# A nanobody against a bacterial PIN domain-containing protein

Target: MILYLDTSALVKLYAEEAGSGLVRQRVRDSDLIATSLVAYAEARSALARKGRSREISRPALTQCKKEFERDWLRLHRLPIDETLIRKAGQLAEEYALRALDALHLATADLMQITLRDAVTFACFDDALNKAAEARGLALLVRP

Starting nanobody, numbered sequentially along its chain: DVQLQASGGGSVQAGGSLRLSCVASQNLGDNGIMGWYRQVPGSQRERVALIGEWIRYYAGSVEGRFTISRDNAKNSIYLQMNNLKPEDSAVYYCRAVANEEYWGQGTQVTVSS

The two are predicted to dock like this:
Amino acid sequence: MILYLDTSALVKLYAEEAGSGLVRQRVRDSDLIATSLVAYAEARSALARKGRSREISRPALTQCKKEFERDWLRLHRLPIDETLIRKAGQLAEEYALRALDALHLATADLMQITLRDAVTFACFDDALNKAAEARGLALLVRP
Amino acid sequence: DVQLQASGGGSVQAGGSLRLSCVASQNLGDNGIMGWYRQVPGSQRERVALIGEWIRYYAGSVEGRFTISRDNAKNSIYLQMNNLKPEDSAVYYCRAVANEEYWGQGTQVTVSS
Repeated sequence: MILYLDTSALVKLYAEEAGSGLVRQRVRDSDLIATSLVAYAEARSALARKGRSREISRPALTQCKKEFERDWLRLHRLPIDETLIRKAGQLAEEYALRALDALHLATADLMQITLRDAVTFACFDDALNKAAEARGLALLVRP
Repeated sequence: DVQLQASGGGSVQAGGSLRLSCVASQNLGDNGIMGWYRQVPGSQRERVALIGEWIRYYAGSVEGRFTISRDNAKNSIYLQMNNLKPEDSAVYYCRAVANEEYWGQGTQVTVSS
């Protein structure tokens, strides 16, 4: 299975929350796992926020960051160029998406086109999942 | 428009090695993805290995035994296939994707036990 992780799905590998078990299973079932370069900054921001809110302890945050850094080098990380950003702008307008959600959708769509193979989109936002389905992506989580 | 020429196939006994080569007739740019697919008669082509700016992929069945490499100066990719098994027997196709998709003619690999 070819799996694209948006940041909501990616963070679930490192911070235990609803859906973490599903994401871990689907990662095990996948032979190609990818995300956007932007997901690094988003994931670091999300993990730091969980530490500030005390959702995770300080030692747990340190461990999550180590695991994330280790795994990050092993993910296929799609770069961001002007063509992709312009496509993201189009998708944001068409599907009423937030900017970074549209970037993830554009990245997964490009990945499916480039590989000419079905890509499963892993995301936990209903609006983004509906847009991904309309683009012909398979979904990890049906809205 | 773009031509892909694949070579290096042949017959070898199990445990042996082969090296496949694929030459593109022109530069595909840094955003191009090249790779190897294989097909047994009556089956769909399966993805074996891919190489590009953001990707270096191997199918689980070949990981640790096969190595893909790229020489941009020669518009070429290579597949070093070590510890070959009878189930690796197939026609191997070179594929390139940039603005469009291109396929080579294929080269036969036969691994006898």

All structures and binding effects here are computed, and confirming them would take experiments.

## The CDR loops across the target's strands and helix

The first candidate carries I33V, R56P, R95N and V97I, and computed binding goes down sharply from the starting design, which is the initial reference. In that reference, binder Ile33 and Val97 rest against target Thr114, while binder Arg56 and Arg95 hydrogen-bond to target His76 and Leu115, respectively. The candidate cannot be placed reliably, so its contacts are unknown. Proline may disturb the backbone bond at position 56, and asparagine may lack arginine's reach.

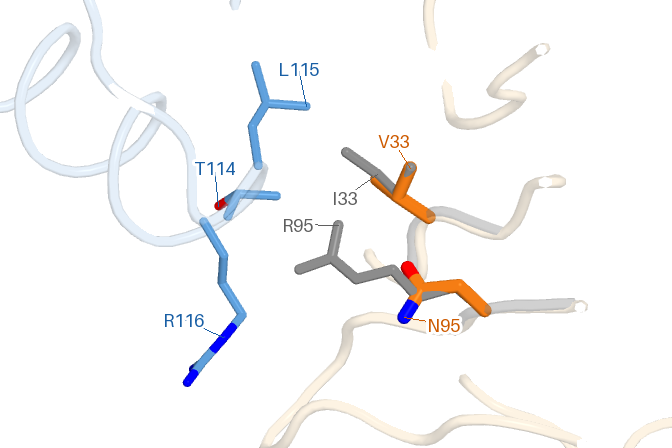
R95N and I33V, overlaid on the reference pose near target Thr114, Leu115 and Arg116, with old side chains gray, new ones orange and target residues blue. Only one of the repeated predictions is pictured each time, with dashes for its possible hydrogen bonds; the text follows the consensus of the predictions, so the two can differ.

Combining E53M, I55K, Y57F and E101S is predicted to impair binding severely. No dependable pose emerges, but phenylalanine lacks the hydroxyl with which binder Tyr57 can bond to target Asp31, and serine cannot keep binder Glu101's salt bridge to target Arg116. Neither loss can be separated from the other mutations.

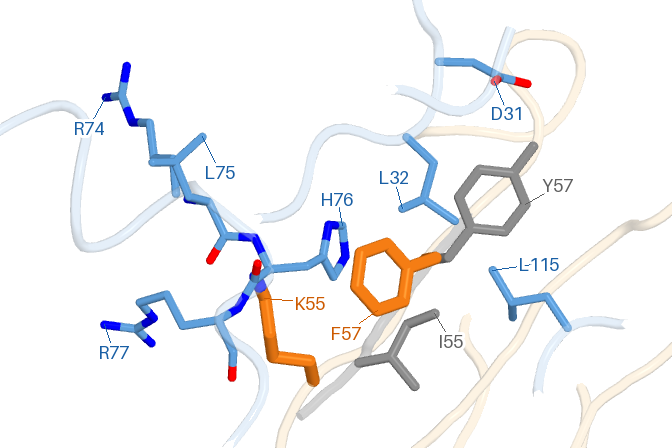
I55K and Y57F on the reference pose, near target Asp31, Leu32 and His76.

With W54N and I55F, the modelled interaction gets much weaker. In the reference's CDR2, Trp54 covers target His76, Leu78 and Pro79, and its neighbor Ile55 also meets His76. The new arrangement is uncertain; asparagine probably covers too little of this surface, and phenylalanine may crowd it.

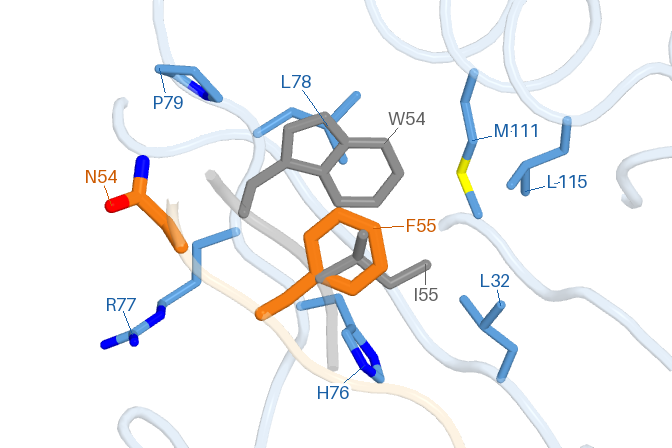
W54N and I55F on the reference pose, beside target His76, Leu78 and Pro79.

The L50K and I55K candidate is expected to be a far weaker binder. Binder Leu50, which grazes target Leu115, and binder Ile55 both trade hydrocarbon side chains for charged ones. Partly burying those charges is a plausible cost, though no reliable complex confirms it.

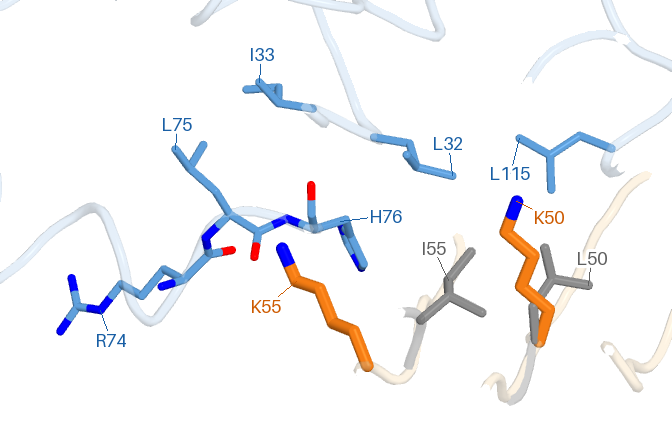
L50K and I55K on the reference pose, near target Leu32, His76 and Leu115.

Together, I33L, L50I, W54E and R95Y send computed binding steeply down. The binding geometry is unresolved. Glutamate would bring charge to the largely nonpolar patch under binder Trp54, and tyrosine may not reproduce the bond from binder Arg95 to the target backbone.

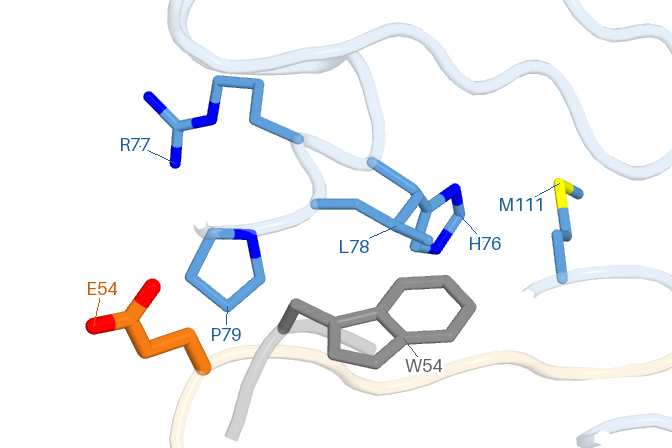
W54E on the reference pose, facing target His76, Leu78, Pro79 and Met111.

The set W54N, I55L, R56I and A98D is predicted to impair binding greatly. Binder Ala98 has no stable contact to lose, whereas positions 54 to 56 all engage target His76. Disruption of that stretch is a reasonable suspicion, without a trustworthy pose to test it.

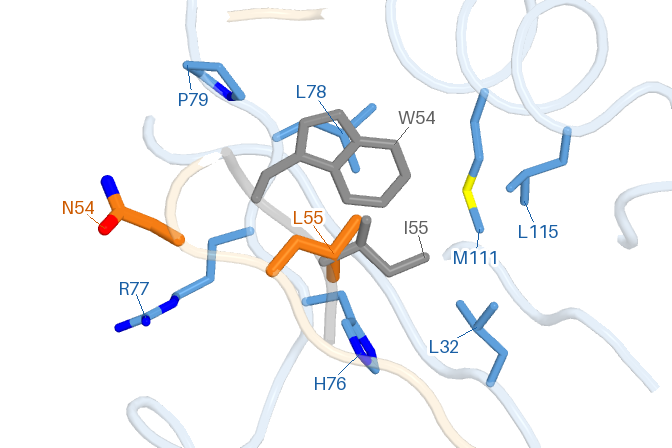
W54N and I55L on the reference pose, near target His76, Leu78 and Pro79.

## Contacts around target Asp31 and Thr114 to Arg116

With E53R, R56Q, R95S and V97I, the modelled interaction gets weaker. Binder Gln56 keeps the backbone bond to target His76, and binder Ile97 still lies against target Thr114. Binder Ser95, however, loses the bond to target Leu115 and only brushes Arg116. That loss may outweigh the gains, which include binder Arg53 packing against target Pro79 and binder Asn31 bonding to target Asp81.

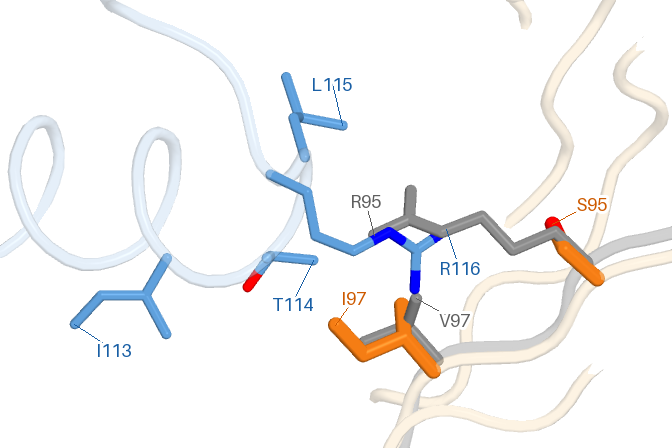
R95S and V97I beside target Ile113 to Arg116.

Computed binding goes down for L50F, Y57H and V97T. Binder Phe50 reaches target Leu32 and Leu115, while binder His57 and Thr97 bond to the backbones of target Asp31 and Thr114, respectively. Binder Trp54 loses its contact with target His76, but the contacts do not clearly explain the decline.

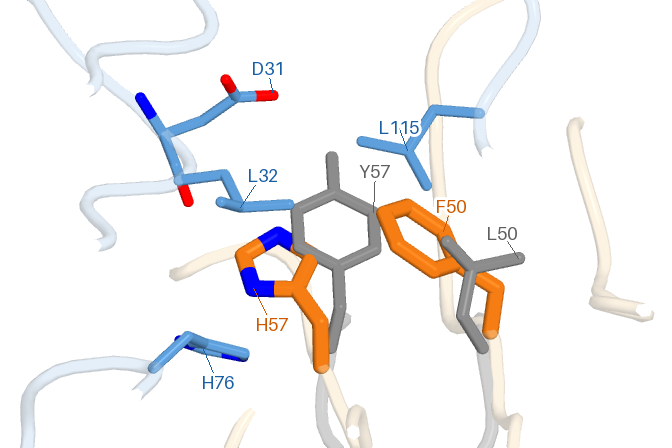
Y57H and L50F with target Asp31, Leu32, His76 and Leu115.

The combination I33T, R56L, Y57W and E101D is predicted to improve binding, and it becomes the reference. Binder Thr33 replaces simple packing with a hydrogen bond to the backbone of target Thr114, and it touches Leu115 too. The broad ring of binder Trp57 spans target Asp31, Leu32 and His76, with a bond to the Asp31 backbone. Binder Leu56 keeps its position's main-chain bond, while Asp101 stays against target Arg116 without the salt bridge. Binder Trp54 and Arg95 also gain bonds, to target Thr114 and the Arg116 backbone. The added hydrogen bonding plausibly helps, although no single mutation can take credit.

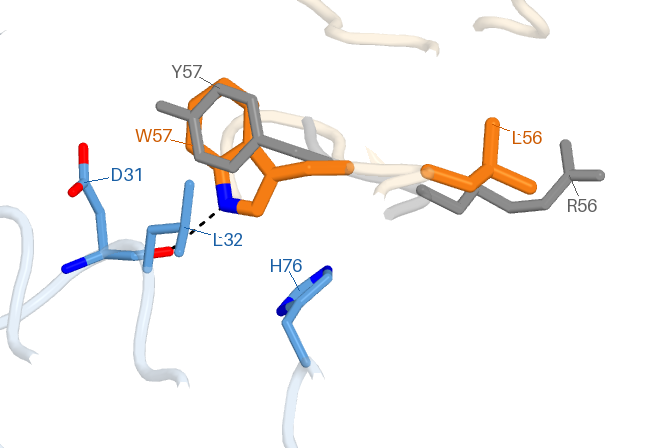
Y57W and R56L with target Asp31, Leu32 and His76.

Adding N31D, L56K and R95Y to this reference makes the modelled interaction far weaker. Binder Arg95 now bonds to the backbones of target Leu115 and Arg116, a role suited to its flexible chain and multiple donors. Tyrosine probably cannot match this, but the candidate's placement is too uncertain to tell.

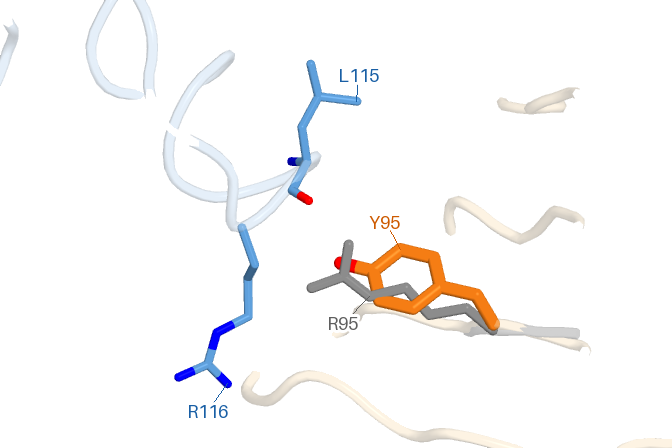
R95Y on the reference pose, beside target Leu115 and Arg116.

L50F with D101L leaves computed binding about the same, so neither is kept. Binder Phe50 sits more fully against target Leu32 and Leu115, while binder Leu101 scarcely reaches target Arg116. Binder Thr33 and Trp54 also lose some packing, so gains and losses may cancel.

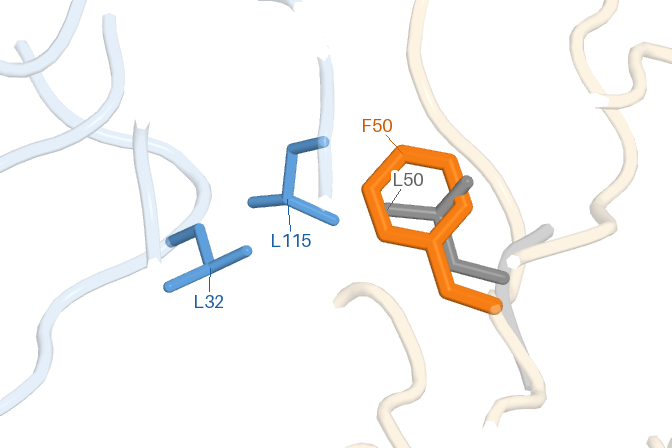
L50F beside target Leu32 and Leu115.

A candidate with I55T and V97I is expected to be a much weaker binder. Threonine reduces the nonpolar surface offered to target His76, and isoleucine adds bulk where binder Val97 meets target Thr114 and Arg116. With no credible pose, either could be responsible.

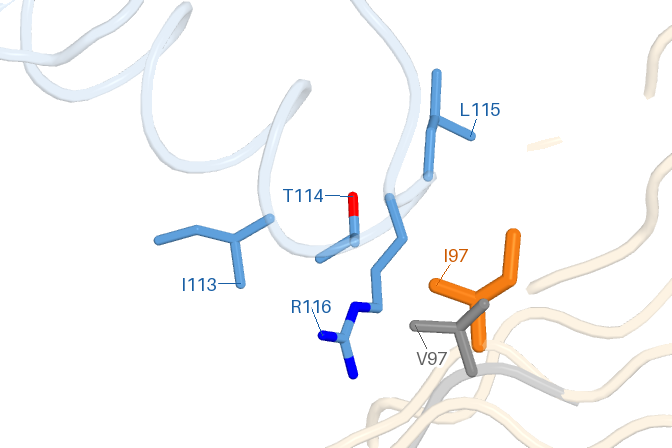
V97I on the reference pose, near target Ile113 to Arg116.

Under T33I, I55V, R95Q and V97I, computed binding goes far down. The complex is poorly defined, but isoleucine removes the hydroxyl of binder Thr33, and glutamine is shorter than binder Arg95. Both could loosen the hold on the target backbone.

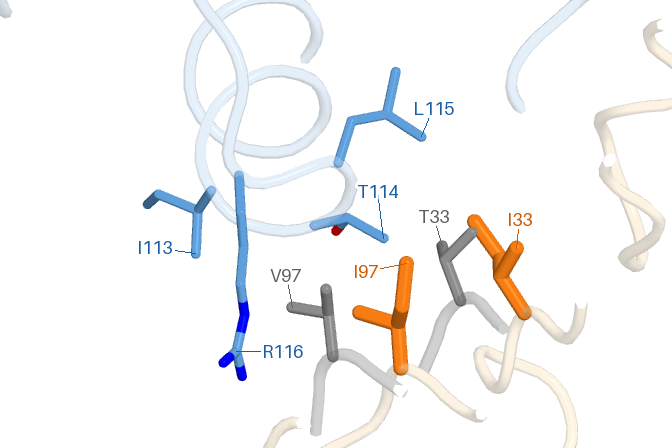
V97I and T33I with target Ile113 to Arg116.

N31S, I55P and V97Y are together predicted to impair binding heavily. Binder Pro55 only skims target His76, Arg77 and Pro79, and binder Tyr97 lies against target Leu115 instead of Thr114 and Arg116. Binder Thr33 and Trp54 both lose their bonds to target Thr114. A new backbone bond between binder Ala98 and target Arg116 apparently does not compensate.

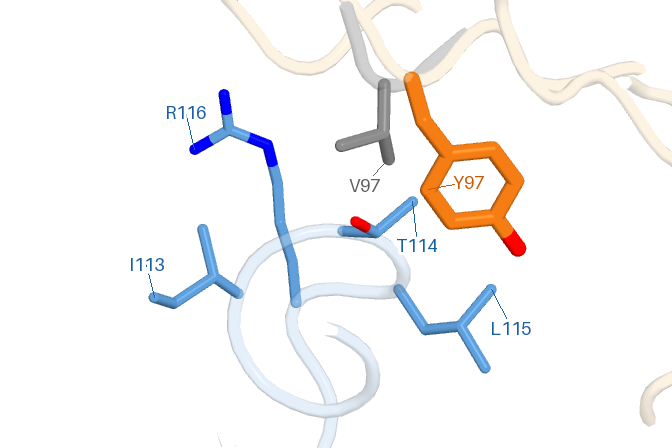
V97Y beside target Ile113 to Arg116.

## Loop positions in and beside the contact surface

With E53P and W54Y, the modelled interaction gets stronger, and both mutations pass into the reference. Binder Tyr54 gives up tryptophan's broad packing and its bond to target Thr114, instead making a backbone bond to target His76 and resting on Leu110. Binder Ile55 gains contact with target Leu115, while binder Trp57 loses its bond to target Asp31. Binder Pro53, like the glutamate before it, has no lasting contact. It may shape the loop for a better fit, but its effect is not isolated.

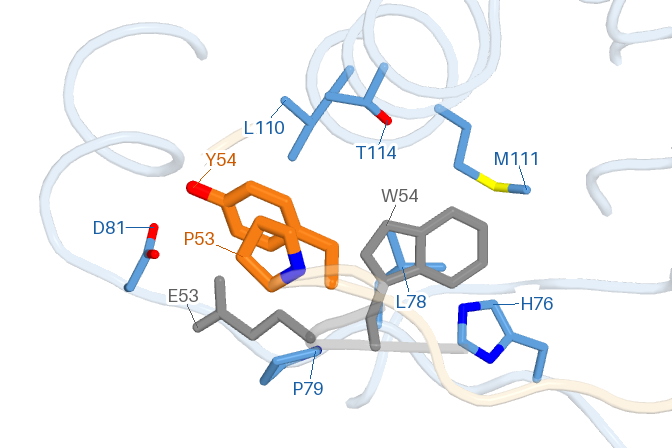
W54Y and E53P with target residues including His76, Asp81, Leu110 and Thr114.

The G32A, M34L and N99G candidate is expected to be a stronger binder and takes over as the reference. Binder positions 32 and 34 make no persistent target contact before or after, and Gly99 keeps asparagine's backbone bond to target Arg116. Binder Thr33 loses its packing against target Leu115. These contacts do not explain the gain; a change in loop conformation is one possibility.

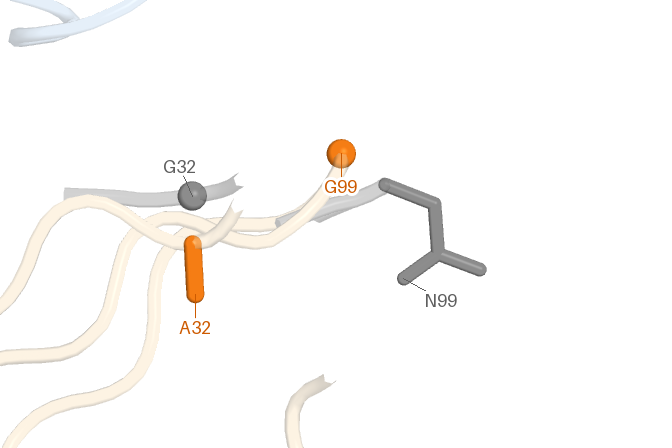
N99G and G32A, with no target residue close enough to draw.

## The interface as a whole

This last reference is the best design overall, with predicted binding far stronger than the start and a confidently modelled interface. It carries G32A, I33T, M34L, E53P, W54Y, R56L, Y57W, N99G and E101D.

Final nanobody: DVQLQASGGGSVQAGGSLRLSCVASQNLGDNATLGWYRQVPGSQRERVALIGPYILWYAGSVEGRFTISRDNAKNSIYLQMNNLKPEDSAVYYCRAVAGEDYWGQGTQVTVSS

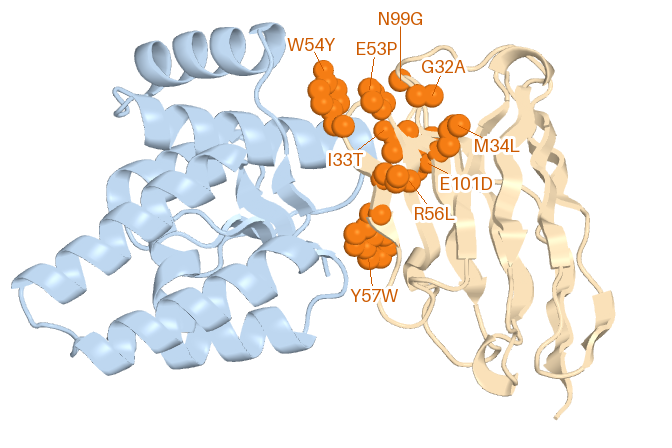
The final complex, with the target pale blue, the binder pale orange and side chains that differ from the start as orange spheres.

The predictions favor a binder that hydrogen-bonds along the target backbone from Thr114 to Arg116. A small hydroxyl side chain at binder position 33 and arginine at 95 do this, supported by the main chain of Gly99 and by Val97 and Asp101 packing against target Arg116. Positive charge complements the target's aspartates: binder Arg95 pairs with target Asp117, and framework Arg47, never mutated here, pairs with target Asp31 and Asp117.

In CDR2, the predictions favor aromatic residues at 54 and 57, with isoleucine at 55. In the final model, binder Tyr54 bonds to target His76 and Asp81 and rests on Leu110, binder Ile55 meets target His76 and Leu115, and binder Trp57 covers target Asp31 and Leu32. The predictions disfavor asparagine or glutamate at binder position 54 and replacement of Ile55, Arg95 or Val97. Every candidate with such a change has lower computed binding, although each carries other mutations too.